User: The target is a tail fiber assembly protein from Enterobacteriaceae.

Target sequence: MKYYFLDGAFYIDGLNNHIPDNAIEISSDEYHRLFDGQANGKIISAGNDGHPVLQEPIGLTREEEVARGEQKKQSLIDSAMQSISVLQMKLLAGRMLTDAETTRLNAVLDYIDAVQVIDTSTAPDINWPDFPVV

Starting nanobody, numbered sequentially along the chain: QVQLQESGGGLVQAGGSLRLSCAASGRTEGIRLMAWFRQTPGKEREFVAAIYMRVGMTLYADSVKGRLTISRGNAKNTVSLQMNVLKPDDTAVYYCAALSKDEDGNYDYWGQGTQVTVSS

Predicted complex (target, then binder):
């Protein structure tokens, strides 16, 4: 089989209806070597001369790093809210909290406020506040 | 040092809608949680809905979940209660309440209440 490459796409003579006139012929060995590399986590891309090359995977994009930061922000808030769920149930039932419970409620809510306002555009270099020990 | 003012109560037929509003004034910087409670004559006051004012997390009594929605209003330290598909059992005086930082871990501030009446 004859194999061709143009701009990130592969074509196979006898299987594709149309092969671009400017596509670059590659050997069967090179075709299989490229896909073996892809199966091992590398990326196939066009080189400077238009021939396909294997590259190491690119790290997370800036958008993906920010999204990871937002996911962690929400996870920290959710965990902090869960930690005071018994105190919430007391408030919903109209019961007073003890002085110790009030101190803990306020400490956890202060933590949540601090997490909420963190700027995730600095991802991955984000300084998360420590969860209160009270 | 915090005053709460409810508005939006009234008479509505079953299946109808109302929107209650509560505005806080005075020393409002410490308000952490605002809530709606309701009371019918001869019964204890019951929780309806609450919202954490900074993070926006909401809590609902099971009896109102899916029909009533608490949200923060456009003005600072204002909350609304959107009440849909109202039932005669929703008839009550509705009170706005606020929990403030550094108080006794209690709803320290209460409004005067607004009457909601749902007719058959």

Model: Every structure and outcome here is a computed prediction, and none has been measured in a lab.

User: What happens with R54→M and L99→T together in the binder?

Model: This variant ranks far worse than the starting design, which remains the reference. In that design, R54 in CDR2 lies against target D113, and L99 in CDR3 rests on target L91. Methionine removes a positive charge beside an acidic residue, while threonine puts a shorter, more polar side chain on a hydrophobic spot. Either could be costly, but the variant has no reliably predicted binding mode and the effects cannot be separated.

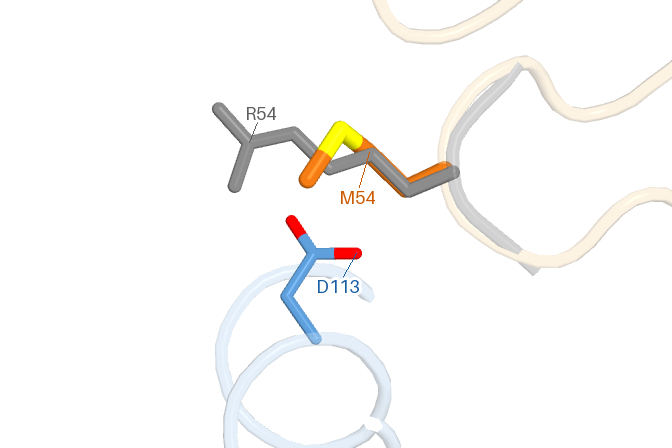
Binder R54→M near target D113, overlaid on the reference pose, with the old side chain gray, the new one orange and target residues blue. The close-ups each come from a single predicted structure, whose polar contacts are dashed; some don't hold up in repeat predictions, and the text doesn't count them.

User: What about G105→S in CDR3?

Model: It is predicted to weaken binding greatly, so it is set aside. Binder G105 only grazes target L91, L97 and T102, and with serine the nanobody finds no dependable placement. Glycine takes up little room and allows backbone angles that other residues resist, so the loop may rely on one of those properties.

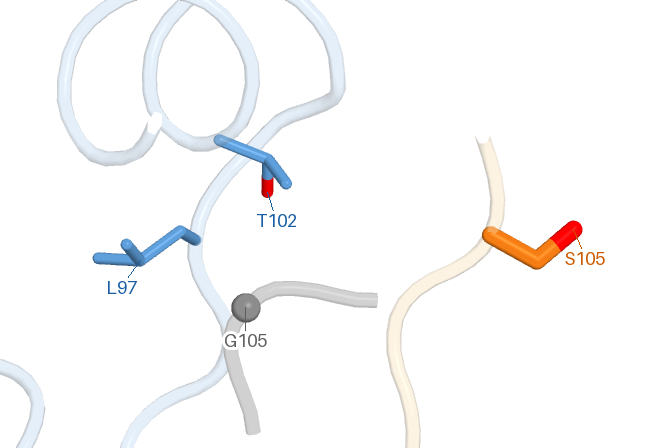
Binder G105→S overlaid on the reference pose, with target L97 and T102.

User: And G105→Y?

Model: Tyrosine also ranks far below the reference, again without a trustworthy model of the complex. A ring could in principle cover the nearby target leucines, but single substitutions both small and large fare badly here. That suggests a need for glycine's compactness or flexibility.

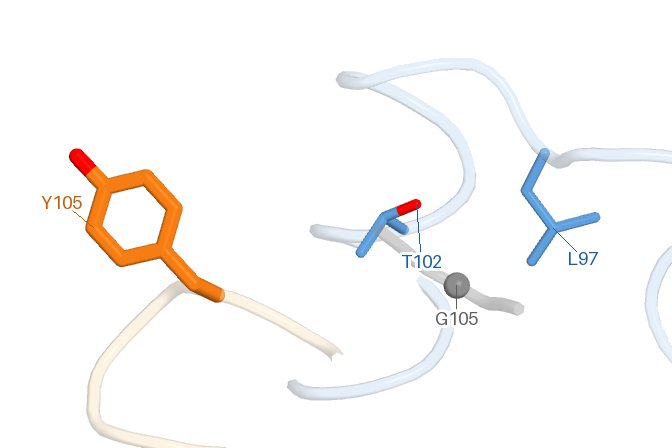
Binder G105→Y overlaid on the reference pose, with target L97 and T102.

User: How does D104→Y combined with G105→S fare?

Model: The pair is expected to hurt and is not kept. In the reference, the backbone of binder D104 hydrogen-bonds to target T102. Y104 leans on T102 instead, and binder S105 just brushes target M96. The drop is milder than with G105→S alone, so tyrosine seems to offset some of the harm, perhaps by giving the loop another way to settle.

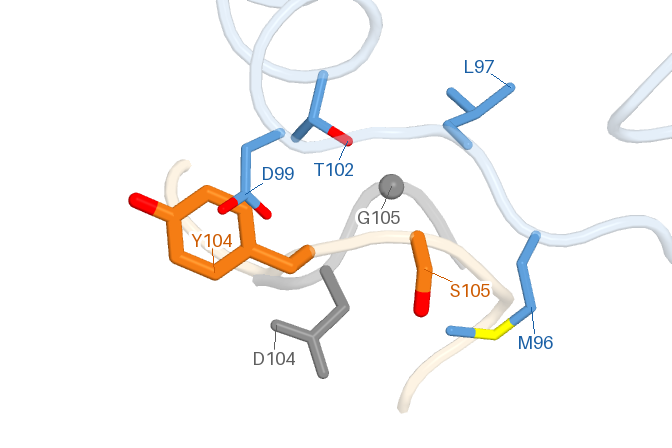
Binder D104→Y and G105→S, with target M96, L97, D99 and T102.

User: What does E103→N do in the same loop?

Model: It is predicted to strengthen binding, and this variant becomes the reference. Binder E103 hardly reaches target T102, whereas N103 makes a hydrogen bond to target N106. A short, neutral amide can both donate and accept hydrogen bonds, and shedding a negative charge may also suit a helix that carries target D110 and D113.

Elsewhere, binder R54 picks up target Q116. Binder R32 loses its hydrogen bond to the backbone of target L109, binder V55 leaves target I112, and binder K101 gives up its salt bridge with target D110. The gain comes despite those losses.

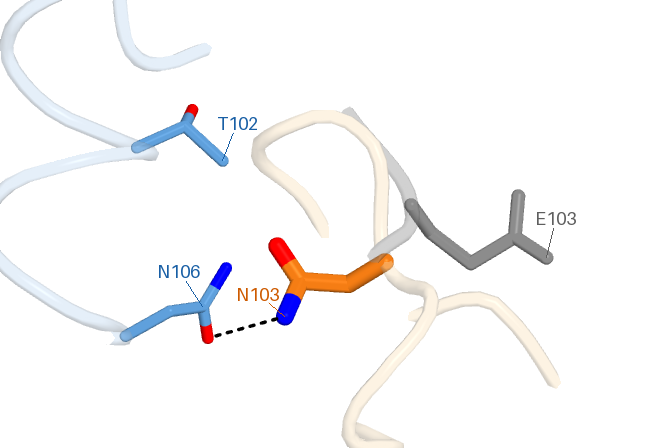
Binder E103→N, with target T102 and N106.

User: With N103 in place, what about K101→R in CDR3?

Model: The ranking is essentially unchanged, and the reference keeps lysine. Binder K101 has only a glancing contact with target N106, while the longer arginine forms salt bridges with target D110 and D113. Meanwhile binder R54 slips off target Q116. Exposed charges pair at the cost of their interactions with water, which may be why the salt bridges bring no net gain.

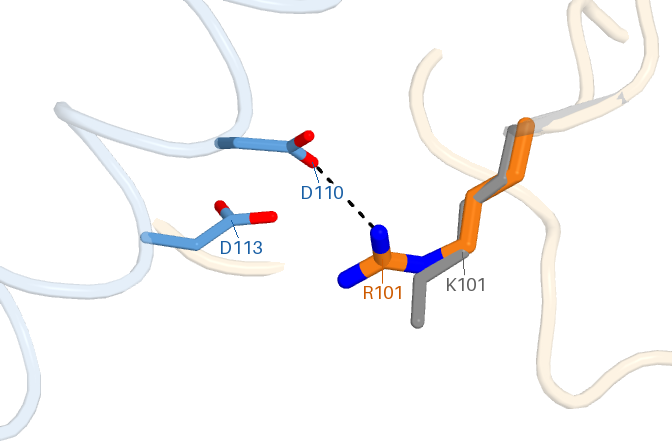
Binder K101→R, with target D110 and D113.

User: How about R32→Y in CDR1?

Model: This mutation is expected to help, and it joins N103 in the new reference. Binder R32 lies on target L109 and forms salt bridges with target D110 and D113. Tyrosine gives up that charge pairing but spreads over target N106, L109 and D110, hydrogen-bonding to the N106 backbone and to D110. Binder K101 also gains a backbone hydrogen bond with target N106. A flat ring with a polar tip seems to suit this partly hydrophobic, partly polar stretch of helix better than a flexible charged chain.

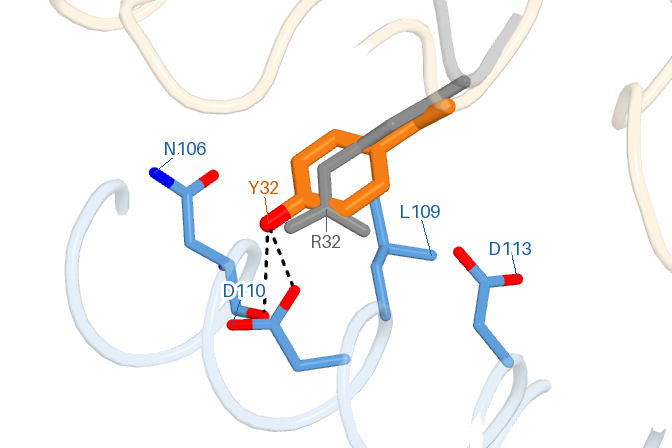
Binder R32→Y, with target N106, L109, D110 and D113.

User: What is the effect of D104→A?

Model: The variant ranks far worse and is dropped. In the current reference, binder D104 makes only faint contact with target M96, L97 and T102, yet alanine leaves the complex without a convincing pose. The contacts do not explain this. Aspartate may help shape the CDR3 turn, though that is conjecture.

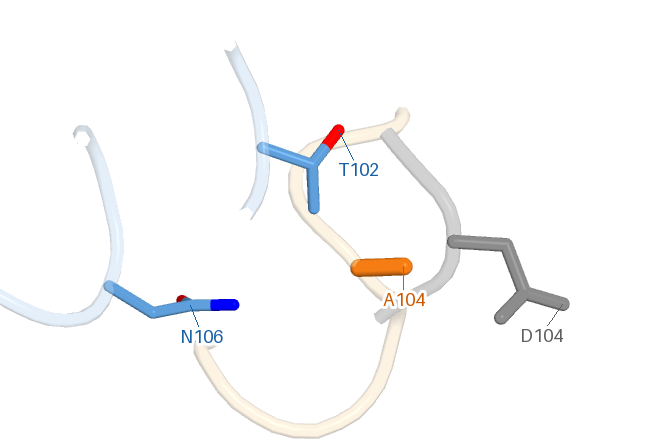
Binder D104→A, with target T102 and N106.

User: And R54→L together with L99→S?

Model: A large loss of binding is predicted, so both original residues stay. Binder R54 now rests on target D113 and V117, while binder L99 lightly touches target L91, L105 and L109. Leucine at 54 offers nothing polar to the aspartate, and serine at 99 withdraws hydrophobic bulk from a cluster of leucines. No reliable arrangement emerges. As with R54→M and L99→T, both positions change at once, so neither can be singled out.

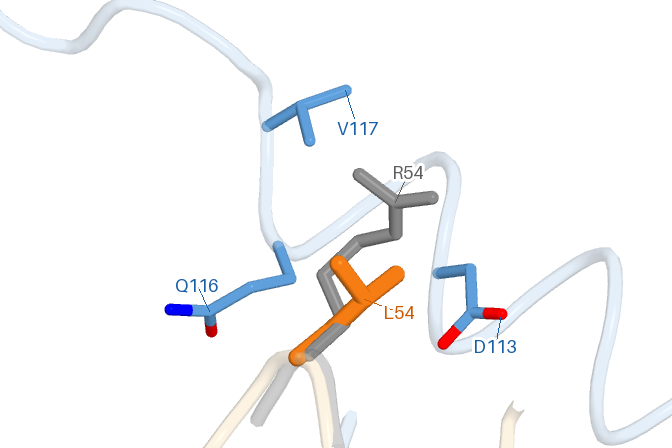
Binder R54→L overlaid on the reference pose, with target D113, Q116 and V117.

User: What does Y32→F do?

Model: It is expected to hurt badly, and Y32 is retained. Phenylalanine keeps the ring that covers target N106, L109 and D110, but lacks the hydroxyl for hydrogen bonding to D110 and the N106 backbone. The predicted placement becomes uncertain. Since only the hydroxyl is removed, this is good evidence within the predictions that the ring needs its polar tip.

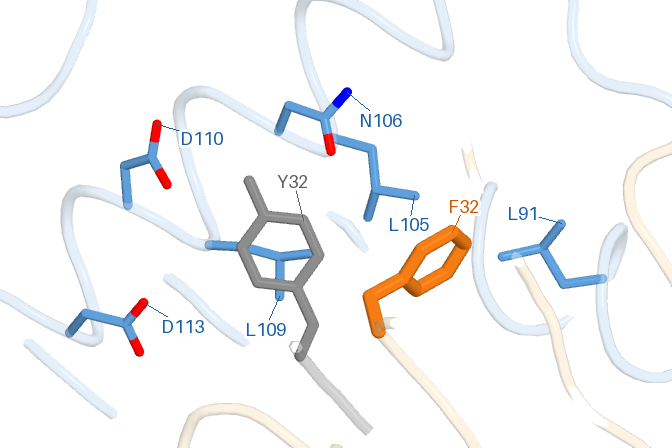
Binder Y32→F, with target L91, L105, N106, L109, D110 and D113.

User: How does K101→R behave now that Y32 is present?

Model: Once more it ranks about level with the reference, and lysine stays. Binder R101 preserves the backbone hydrogen bond to target N106 and adds a salt bridge with target D110. In both settings, then, extra charge pairing from this position makes no appreciable difference, and either basic residue appears acceptable.

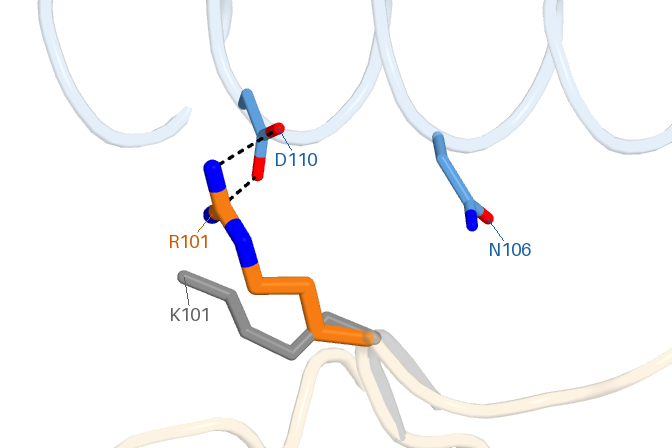
Binder K101→R, with target N106 and D110.

User: What about Y52→R in CDR2?

Model: Arginine there is predicted to weaken binding sharply and is not adopted. Binder Y52 sits against target M81 and L109 and hydrogen-bonds to target Q88. Arginine could still donate a hydrogen bond, but it replaces a rigid ring with a flexible, charged chain among hydrophobic residues. That mismatch may be why no credible complex is predicted.

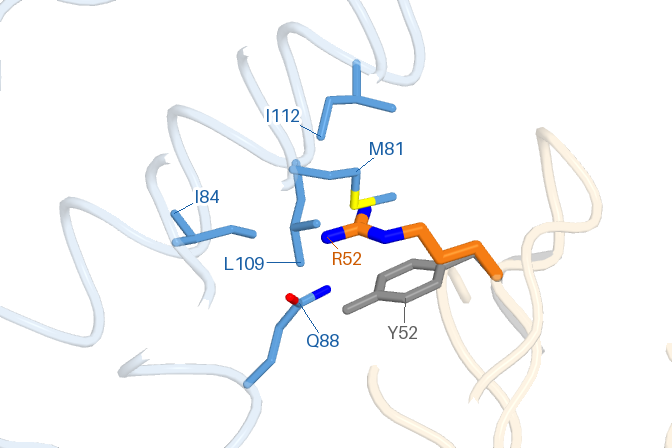
Binder Y52→R overlaid on the reference pose, with target M81, I84, Q88, L109 and I112.

User: And Y52→H with Y107→F?

Model: This pair ranks far worse, leaving the reference as it is. Histidine is smaller and more polar than binder Y52, so it may neither cover target M81 and L109 nor reach target Q88. Binder Y107, in CDR3, lies on target L91, and phenylalanine keeps its ring while dropping the hydroxyl. With no dependable pose and no test of either mutation alone, the cause stays open.

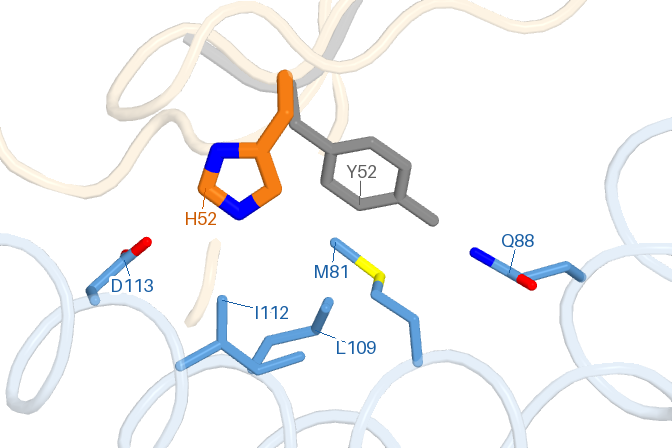
Binder Y52→H overlaid on the reference pose, with target M81, Q88, L109, I112 and D113.

User: What comes of Y32→H plus R54→Q?

Model: Together they are expected to hurt, and neither is carried forward. Binder H32 still touches target L109 and hydrogen-bonds to target N106, but it lacks tyrosine's contacts with target D110. Binder Q54 lies against target D113 and Q116, where arginine meets D113 and V117, and it carries no charge to complement the aspartate. The backbone hydrogen bond from binder K101 to target N106 also disappears. A shorter ring and a lost charge could each contribute.

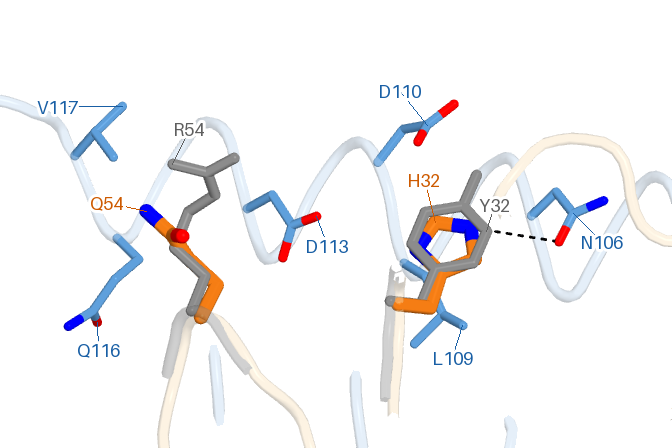
Binder Y32→H and R54→Q, with target N106, L109, D110, D113, Q116 and V117.

User: How do L33→M in CDR1 and N106→R in the binder's CDR3 fare?

Model: The variant ranks better and takes over as the reference. Binder L33 has no consistent contact with the target, whereas the longer, unbranched M33 reaches target Q88. Binder R106 stays against target M96, as the asparagine does, but loses the hydrogen bond to the backbone of target G94.

Other hydrophobic contacts appear: binder F37 in the framework meets target L92, binder V55 meets target M81, and binder L99 settles on target L91. Binder K101 loses its backbone hydrogen bond to target N106. Closer hydrophobic packing plausibly accounts for the gain, though it cannot be assigned to either mutation alone.

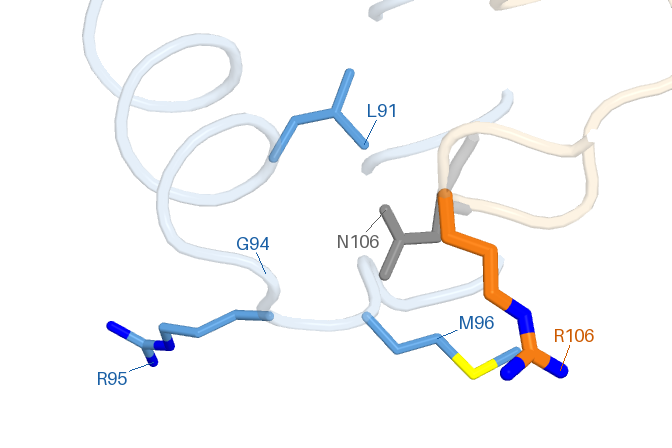
Binder N106→R, with target L91, G94, R95 and M96.

User: What about Y32→R together with D104→N?

Model: They are predicted to weaken binding by a wide margin, and the reference stands. Binder R32 keeps contact with target L109, hydrogen-bonds to its backbone and restores the salt bridges with target D110 and D113, but gives up tyrosine's hold on target N106. Binder N104, like the aspartate, scarcely touches target M96 and T102.

Binder R54 gains a salt bridge with target D113 but leaves target V117, while binder V55 and L99 come away from target M81 and L91. Charge pairing seems a poor exchange for that packing. However, position 104 is also sensitive to alanine, so either mutation could be responsible.

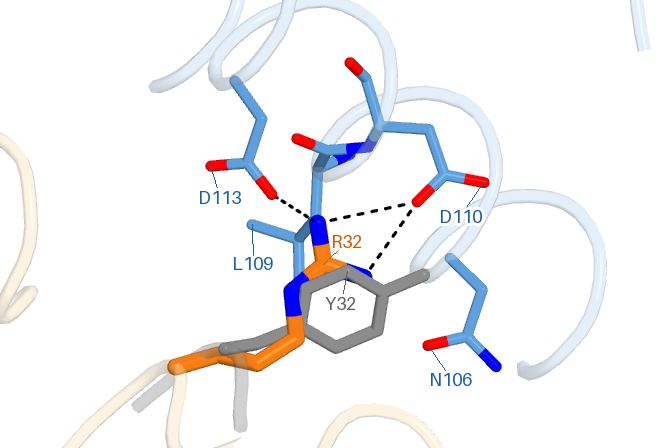
Binder Y32→R, with target N106, L109, D110 and D113.

User: Which design comes out best overall?

Model: The one carrying R32→Y, L33→M, E103→N and N106→R. It ranks far better than the starting nanobody, and its interface is predicted with confidence.

Its sequence is: QVQLQESGGGLVQAGGSLRLSCAASGRTEGIYMMAWFRQTPGKEREFVAAIYMRVGMTLYADSVKGRLTISRGNAKNTVSLQMNVLKPDDTAVYYCAALSKDNDGRYDYWGQGTQVTVSS

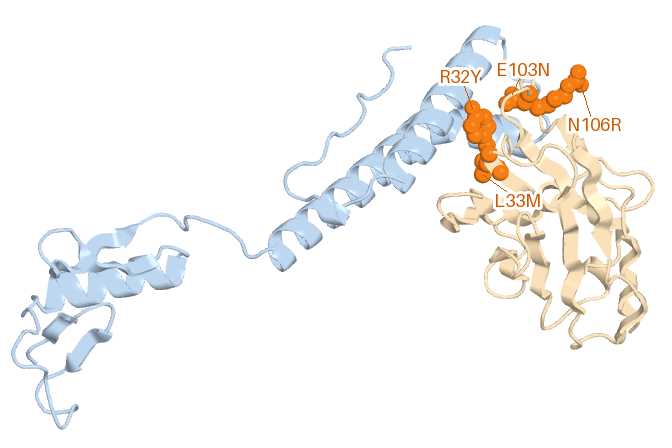
The whole final complex, with the target pale blue, the binder pale orange and the side chains that differ from the start shown as orange spheres.

User: So what does this target want from a binder?

Model: The predictions favor hydrophobic cover on its helices, combined with well-placed hydrogen bonds. Binder Y32 has the clearest support, with a ring on target L109 and a hydroxyl for target D110 and the N106 backbone. Binder Y52 similarly joins packing on target M81 and L109 with a hydrogen bond to target Q88. At binder position 103, a neutral amide facing target N106 is preferred to glutamate.

Around these, binder F37, F47, L99 and Y107 cover the target's L91 and L92 patch, and binder V55 and M57 cover target M81. Binder M33 on target Q88 and R106 on target M96 are favored as a pair. Binder R54 beside target D113 is worth keeping, although it and L99 are only ever changed alongside another residue.

The predictions argue against removing the hydroxyl at binder position 32, putting arginine at 52, or disturbing D104 and G105, whose glycine backbone hydrogen-bonds to that of target L97 in the best design. They also give no reason to chase salt bridges with target D110 and D113: lysine and arginine serve about equally at binder position 101, and tyrosine outranks arginine at 32.